# Reading a minibinder interface on an S1 motif protein

This site poses a mixed chemical problem: acidic side chains, histidines and exposed backbone lie beside aromatic and other nonpolar groups, so a binder must pair polar atoms while covering greasy surface. The target is an S1 motif domain-containing protein from Bacillales, possibly just one domain of it, and the binder is an 87-residue helical miniprotein.

Target sequence: MRYLQDVQEPGMGTWYFEINEQGIAYRQIVIHDDGSIITSNRKHEQHHFMLAEHPLDPKEPYYEEINQDEFNRLWNQKLVSSAEQWNQTKSKFPVGASVKGYIEAFFPQGTLINLLTQNAVGLVDTALLESLTPVEWMYTGNRVVARVSGYDEINQWVCLAEAAVIGKK

Starting binder: DEIERLVEILRERFERLERFLSRHRPREEYREYTFEMRAALRNARYIARRILRRAEEDPSSVSEEELEEAKEELEEVAEELGLDLRR

Here is the predicted structure of the unmutated complex.
């Protein structure tokens, strides 16, 4: 993974990206001039999940490479502010629980599932879901049943296993 | 054959959309795209990538209907962005 900062400009905020070898963004941070932080792990009210939609080129002159520790410090700074909500989410979705939700987004980490409560986000391995799902059923909004297998503490996502798409919405 | 033709069309549409999207930095796109546009764009691009991958691995694993539907969804989301993929 490589970590990029877009050159700061007044009014634009400061933008940070975690990218793989192909330039695909896995995480994104936006820090506004007032200090508020937006992270890609949660749905934005106006813009869905804020994650770069296409591969980024780290050689572009407006990117500065930063280290992982700097990126993670900013990321974790945001997670502190949501820690109480995350603890409530884990209590509501204990390991082994059966859950229902719907497909919300296809991320590099996996398929994101809306768990219907408190903006809780589930994560299921996309390849595993695809292996059991007709292509025509892999649409946002389609209903999923699954079982909680653990937690992604980095993204504050509920990890899901035994996931099945149960039909079109 | 017809599957091969539809795969080539879908790939061309997908690559044009990808080139269009790559012309902007993410922070420039932030102000232009709504919640619904981002969601639809992610979904249409995911479906196209999956179908193209499956066709490359095994052409018999995809149908004409799947290929046409994926193409139409790409064309629809692109039109919302002002890009006419049908040309």
């Amino acid at each position: 993974m490589r970590y990029l900062q877009d050159v700061q400009e007044p009014g634009m905020g400061t933008w940070y990206f975690e990218i793989n070898e192909q330039g695909i963004a896995y995480r994104q941070i936006v820090i506004h001039d007032d200090g508020s932080i937006i992270t890609s792990n949660r749905k934005h009210e106006q813009h869905h999940f804020m994650l770069a939609e296409h591969p980024l080129d780290p050689k572009e002159p407006y990117y500065e490479e930063i280290n992982q520790d700097e990126f993670n410090r900013l990321w974790n700074q945001k997670l502190v502010s949501s820690a109480e909500q995350w603890n409530q989410t884990k209590s509501k979705f204990p390991v082994g629980a059966s859950v229902k939700g719907y497909i919300e987004a296809f991320f590099p980490q996996g398929t994101l599932i809306n768990l219907l409560t408190q903006n809780a986000v589930g994560l299921v391995d996309t390849a595993l879901l695809e292996s059991l799902t007709p292509v025509e059923w892999m649409y946002t909004g389609n209903r999923v049943v699954a079982r909680v297998s653990g937690y992604d503490e980095i993204n504050q996502w509920v990890c899901l296993a035994e996931a099945a798409v149960i039909g079109k919405k | 054959d017809e599957i091969e033709r539809l795969v080539e069309i879908l790939r061309e549409r997908f690559e044009r959309l990808e080139r269009f999207l790559s012309r902007h930095r993410p922070r420039e796109e932030y102000r232009e795209y709504t919640f619904e546009m981002r969601a639809a764009l992610r979904n249409a691009r995911y479906i196209a990538r999956r179908i193209l991958r499956r066709a490359e691995e095994d052409p018999s694993s995809v149908s004409e209907e799947e290929l046409e539907e994926a193409k139409e969804e790409l064309e629809e989301v692109a039109e919302e962005l002002g890009l006419d993929l049908r040309r």

All structures and effects on binding here are computed, not measured. Each design alters the current lead, the best binder so far, and is compared with it.

## The third helix and its neighbors

Problem 1. Is N43Q a predicted upgrade or downgrade for binding?

Solution. An upgrade, and it becomes the current lead. Like asparagine, Gln43 in the binder's third helix packs on the target's Tyr139 and hydrogen-bonds to the Thr140 backbone, though packing on Thr140 disappears. The longer amide may seat the helix better, since the binder's Phe35, Arg38 and Arg45 gain contacts.

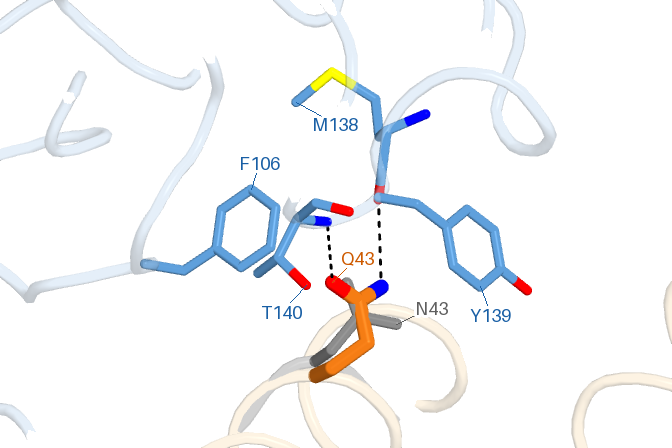
N43Q near the target's Tyr139 and Thr140, with the old side chain gray, the new one orange and target residues blue. Dashes in these pictures mark polar contacts in a single prediction; the text goes by what most predictions agree on, which may be fewer bonds.

Problem 2. How would you describe the predicted impact of F35A?

Solution. Negligible, most likely, so the lead stays. The binder's Phe35 packs on the target's Lys43, Glu45, Gln46 and His48. Alanine packs only on His47 and His48 but keeps the backbone hydrogen bond to Gln46, suggesting that the ring is dispensable here.

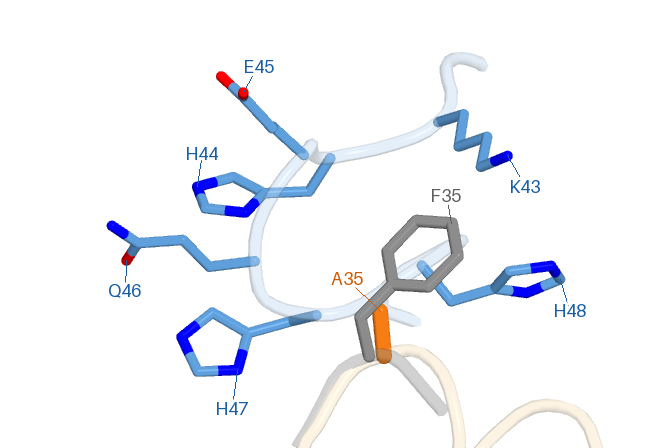
F35A beside the target loop from Lys43 to His48.

Problem 3. With R25K and Y46F, would you expect a stronger or weaker binder?

Solution. Much weaker, by prediction. Lys25 in the binder's loop keeps packing on the target's Tyr62 but loses arginine's salt bridge to Asp6. Phe46 keeps tyrosine's packing but lacks the hydroxyl that bonds to the target's Glu130. Either loss could be responsible.

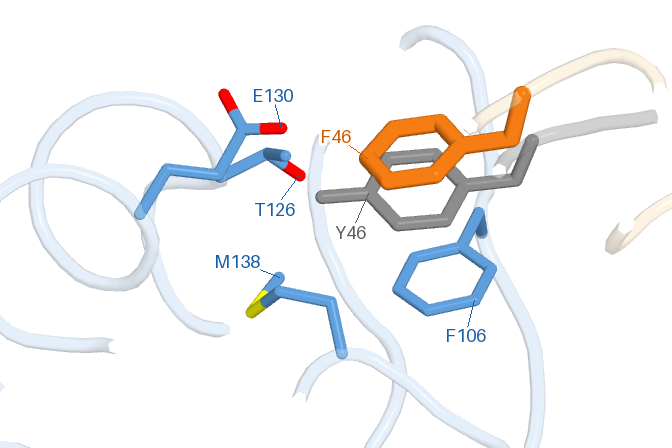
Y46F with the target's Phe106, Thr126, Glu130 and Met138.

Problem 4. Claim: F35L is predicted to bind better than the current lead. Agree or disagree?

Solution. Disagree; it is predicted to bind worse. Leucine packs on the target's Gln46, His47 and His48 but loses the backbone bond to Gln46, while the binder's Arg38 and Ala39 stop packing on His48. Since alanine is tolerated, leucine's branched shape may be the difficulty.

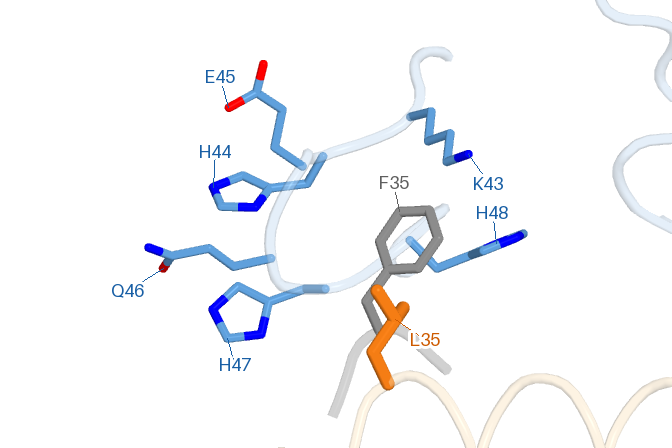
F35L near the target's Gln46, His47 and His48.

Problem 5. Rate the expected effect of Q43V on binding.

Solution. Very harmful, most likely; no reliable bound arrangement emerges. Valine is short and branched, and has no amide to repeat glutamine's bond to the target's Thr140 backbone.

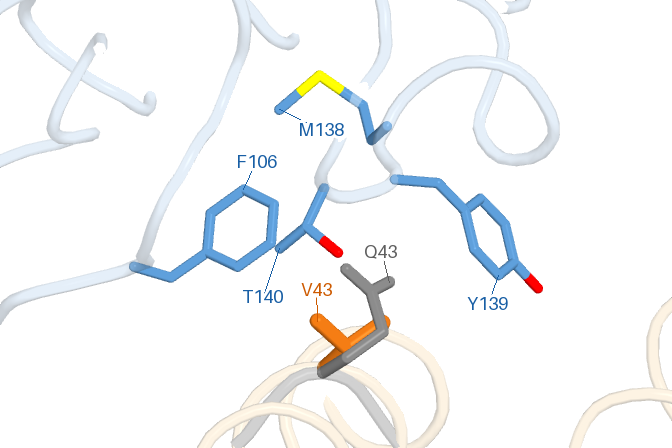
Q43V overlaid on the lead's pose, near the target's Tyr139 and Thr140.

Problem 6. After Q43W, does predicted binding go down?

Solution. Yes, sharply, and the binder's placement is again uncertain. Tryptophan is probably too bulky to fit as glutamine does against the target's Tyr139 and Thr140. Together with valine, it suggests a need for a slim polar group.

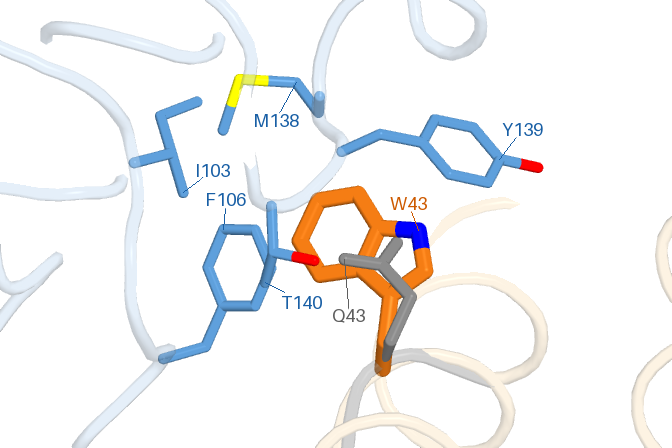
Q43W overlaid on the lead's pose, near the target's Phe106, Tyr139 and Thr140.

Problem 7. Is I47Y a predicted upgrade or downgrade?

Solution. Neither; it is a sideways move and is not kept. The binder's Ile47 lies on the target's Val135, Met138 and Tyr139. Tyrosine loses Met138 but retains the others, so this nonpolar patch seems to accept a ring without rewarding it.

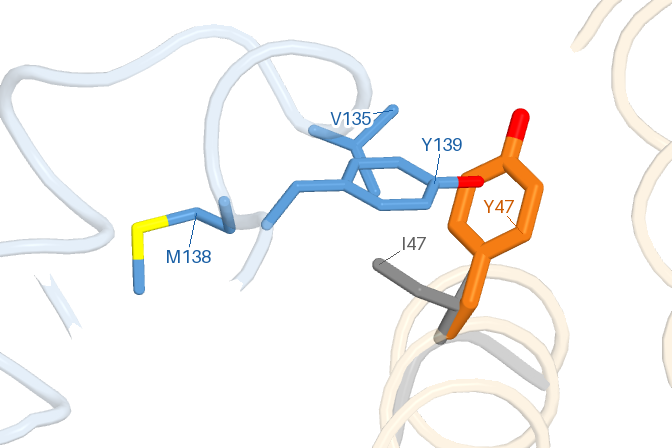
I47Y with the target's Val135, Met138 and Tyr139.

Problem 8. What impact on binding would you expect from E29K with R42K?

Solution. Strongly negative, most likely, with no dependable pose. In the lead, Glu29 hydrogen-bonds to the target's His54, while Arg42 bonds to His48 and the Phe49 and Leu51 backbones and pairs with Glu53. Lysine probably cannot reproduce arginine's spread of donors, but the charge reversal at 29 may also contribute.

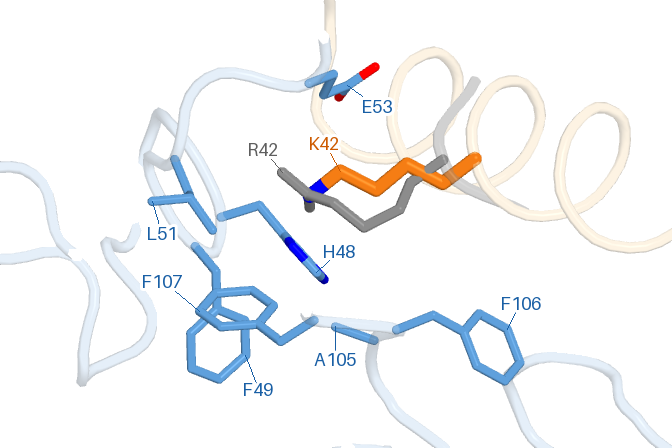
R42K among the target's His48, Phe49, Leu51 and Glu53.

Problem 9. Do Y46G and I47V together make a stronger or weaker binder in prediction?

Solution. Far weaker, and no convincing complex forms. Glycine removes the ring covering the target's Phe106, Thr126 and Met138, along with the bond to Glu130, and may loosen the helix. Valine offers less reach toward the target's Tyr139. Their effects cannot be separated.

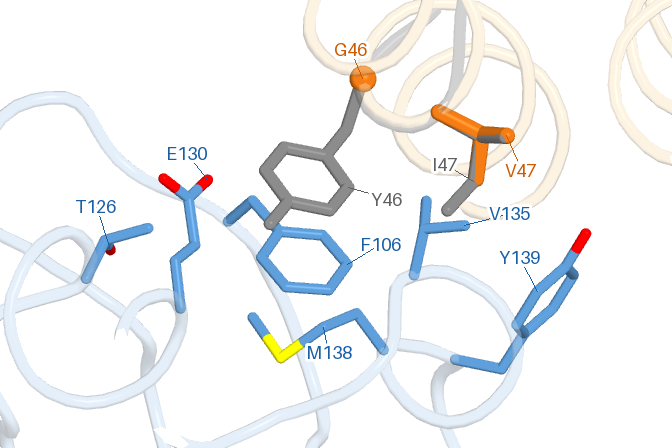
Y46G and I47V overlaid on the lead's pose, near the target's Phe106, Glu130, Met138 and Tyr139.

Problem 10. Claim: R42Y improves predicted binding. Agree or disagree?

Solution. Disagree; it is predicted to bind far worse. Tyrosine merely packs on the target's Glu53, losing the salt bridge and the bonds to His48, Phe49 and Leu51. This lone replacement suggests that the site needs arginine's charge and multiple donors.

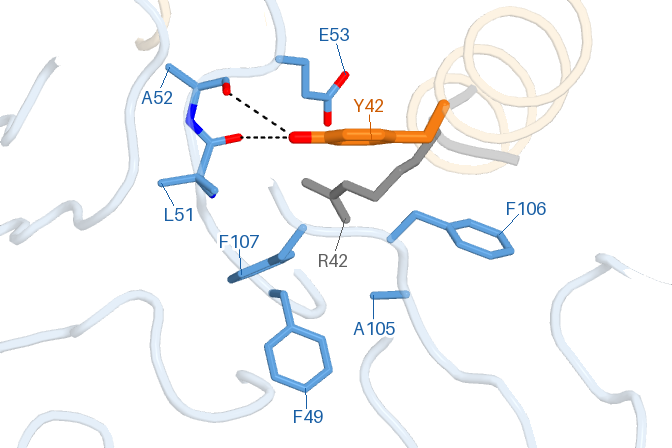
R42Y near the target's Phe49, Leu51 and Glu53.

Problem 11. Rate I47M as a modification to predicted binding.

Solution. Beneficial, most likely, and it joins Gln43 in the current lead. Methionine touches the same target residues as isoleucine, Val135, Met138 and Tyr139, while the binder's Arg38 gains packing on the target's His47. A flexible, unbranched chain may fit the patch more comfortably.

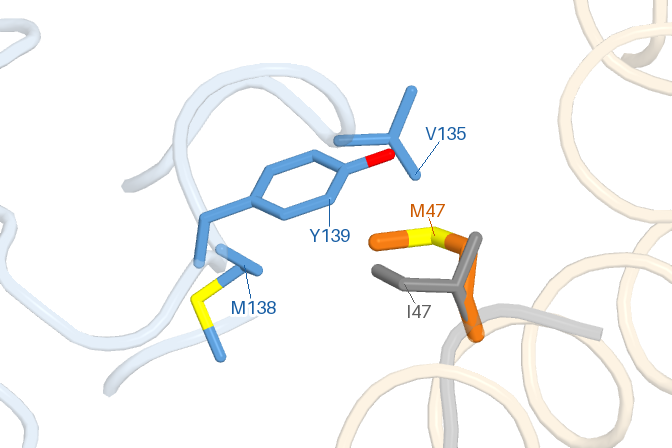
I47M with the target's Val135, Met138 and Tyr139.

Problem 12. After R38L and R50D, does predicted binding fall?

Solution. Yes, steeply, leaving no trustworthy pose. Leucine cannot make Arg38's hydrogen bonds to the target's His47. Aspartate puts negative charge where Arg50 pairs with the target's Glu130 and bonds to the Thr133 backbone. Either could account for the fall.

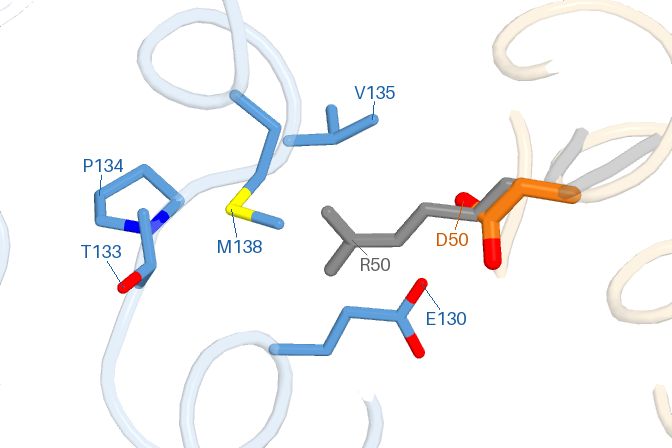
R50D overlaid on the lead's pose, near the target's Glu130, Thr133 and Val135.

## The first two helices and nearby contacts

Problem 13. Is F14L with L21V a predicted upgrade or downgrade?

Solution. An upgrade, and both enter the current lead. Position 14 in the binder's first helix has no lasting target contact either way. Val21 loses leucine's backbone bond to the target's His54 but packs on both Glu53 and His54, and the binder's Arg38 gains a salt bridge to Glu53. The helices may settle differently, though neither replacement can be credited alone.

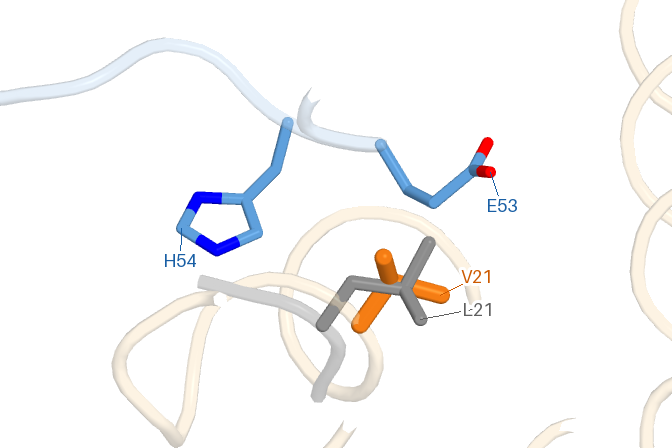
L21V beside the target's Glu53 and His54.

Problem 14. How would you describe the predicted impact of R31E?

Solution. Strongly negative, most likely. Arg31 in the binder's second helix only grazes the target's Met12, and glutamate makes no persistent contact, so contacts explain little. Repulsion from acidic target residues such as Glu9 is one possibility.

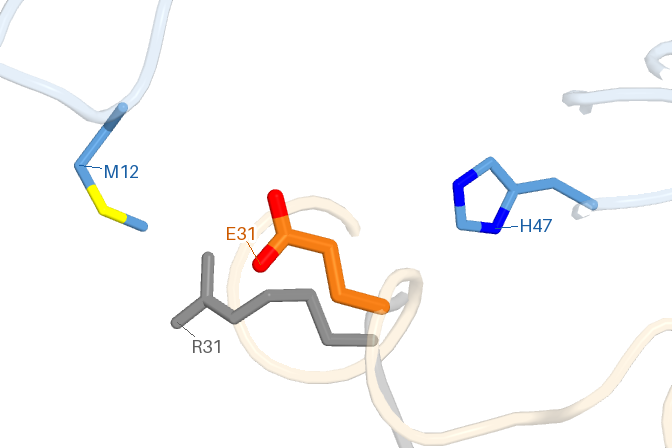
R31E near the target's Met12 and His47.

Problem 15. With R31E and F35A together, is the modelled binder stronger or weaker?

Solution. Much weaker. Glu31 now packs on the target's Met12, while Ala35 packs on His47 and His48 but loses phenylalanine's backbone bond to Gln46. The binder's Arg38 also loses its bridge to the target's Glu53. R31E alone causes a large drop, so it is the likelier cause.

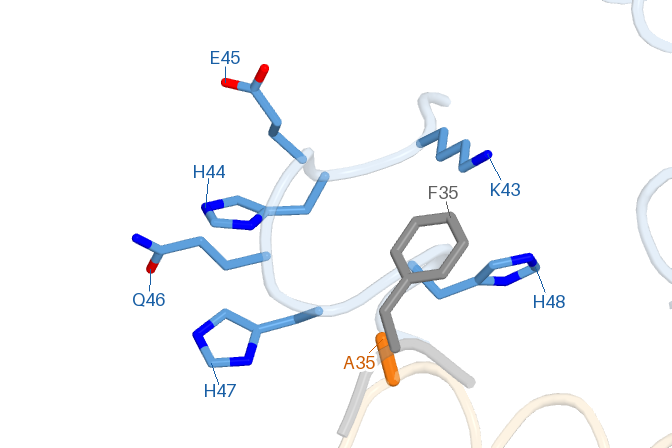
F35A beside the target loop from Lys43 to His48.

Problem 16. Claim: E8A is expected to bind better than the current lead. Agree or disagree?

Solution. Disagree; it is predicted to be about equal and is not kept. Neither glutamate nor alanine at this first-helix position holds a target contact, and both suit a helix.

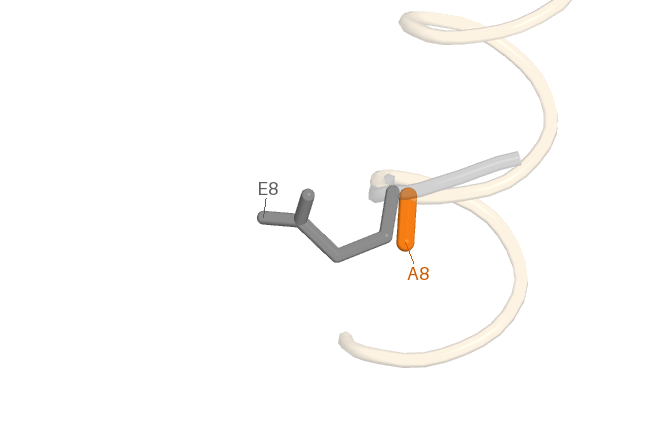
E8A, with no target residue close enough to be drawn.

Problem 17. Rate the expected effect of R25H on binding.

Solution. Harmful, most likely. Histidine still packs on the target's Tyr62, but a hydrogen bond replaces the salt bridge to Asp6. A shorter, mostly neutral side chain seems a poorer partner for that carboxylate.

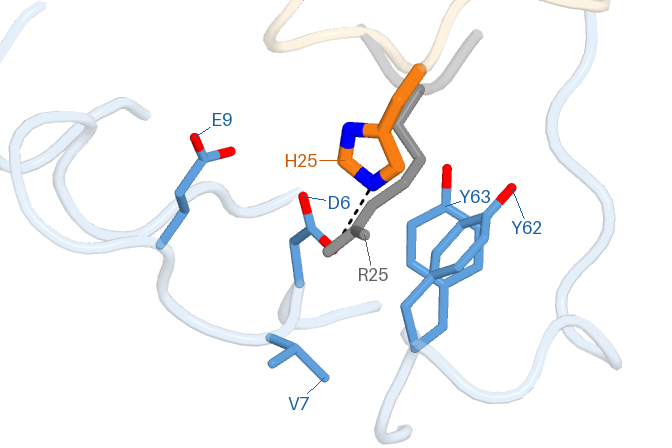
R25H near the target's Asp6 and Tyr62.

Problem 18. After R25G and P26A, does predicted binding decline?

Solution. Yes, greatly. Glycine gives up the target's Asp6 and Tyr62. Alanine gains a backbone bond to the target's Gln8 but loses proline's packing on Trp15, Phe17, Ala52 and Leu56. Both replacements may also loosen the turn into the second helix, and their shares are unknown.

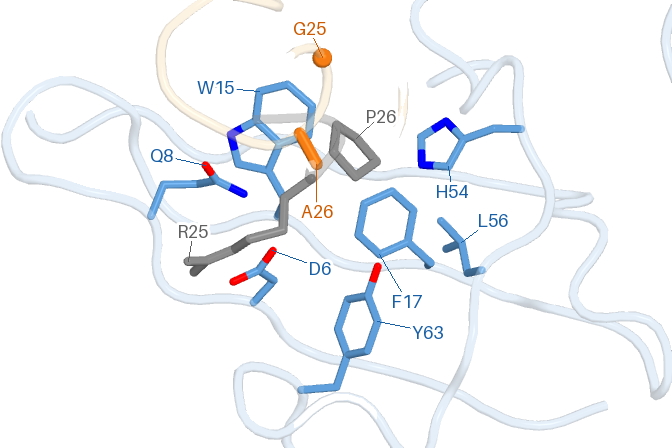
R25G and P26A near the target's Asp6, Gln8, Trp15, Phe17 and Leu56.

## What this target wants

The best design comes from Problem 13 and carries F14L, L21V, N43Q and I47M. Its interface is modelled with confidence, and it is predicted to bind far better than the starting design.

Final binder: DEIERLVEILRERLERLERFVSRHRPREEYREYTFEMRAALRQARYMARRILRRAEEDPSSVSEEELEEAKEELEEVAEELGLDLRR

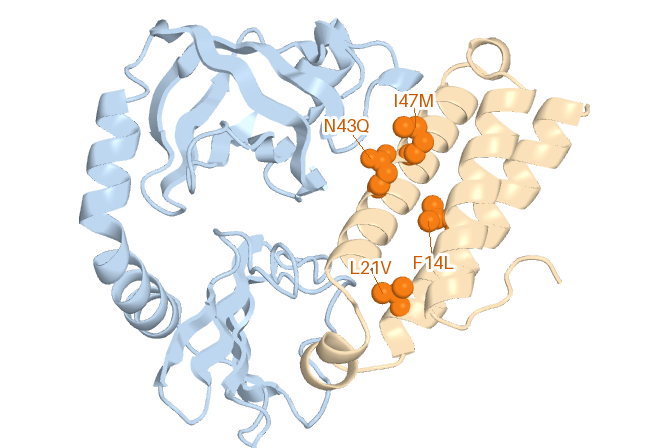
The final complex, with the target pale blue, the binder pale orange and side chains that differ from the start as orange spheres.

The predictions favor binder arginines facing the target's acids: Arg42 at Glu53 and the neighboring backbone, and Arg25 at Asp6. Arg38 and Arg50 make similar pairings but are replaced only together, and Arg27, which bridges to the target's Asp6 and Glu9, is untested. Position 43 favors glutamine's slim amide for the target's Thr140 backbone, and position 47 favors flexible methionine against Met138 and Tyr139.

On evidence from paired replacements, the predictions also favor Pro26 against the target's Trp15 and Phe17, Tyr46 with its hydroxyl on the target's Glu130, and Leu14 with Val21. Position 35 accepts phenylalanine or, in one background, alanine. They argue against leucine at 35, valine or tryptophan at 43, tyrosine at 42, histidine at 25, and glutamate at 31, even though that position hardly touches the target.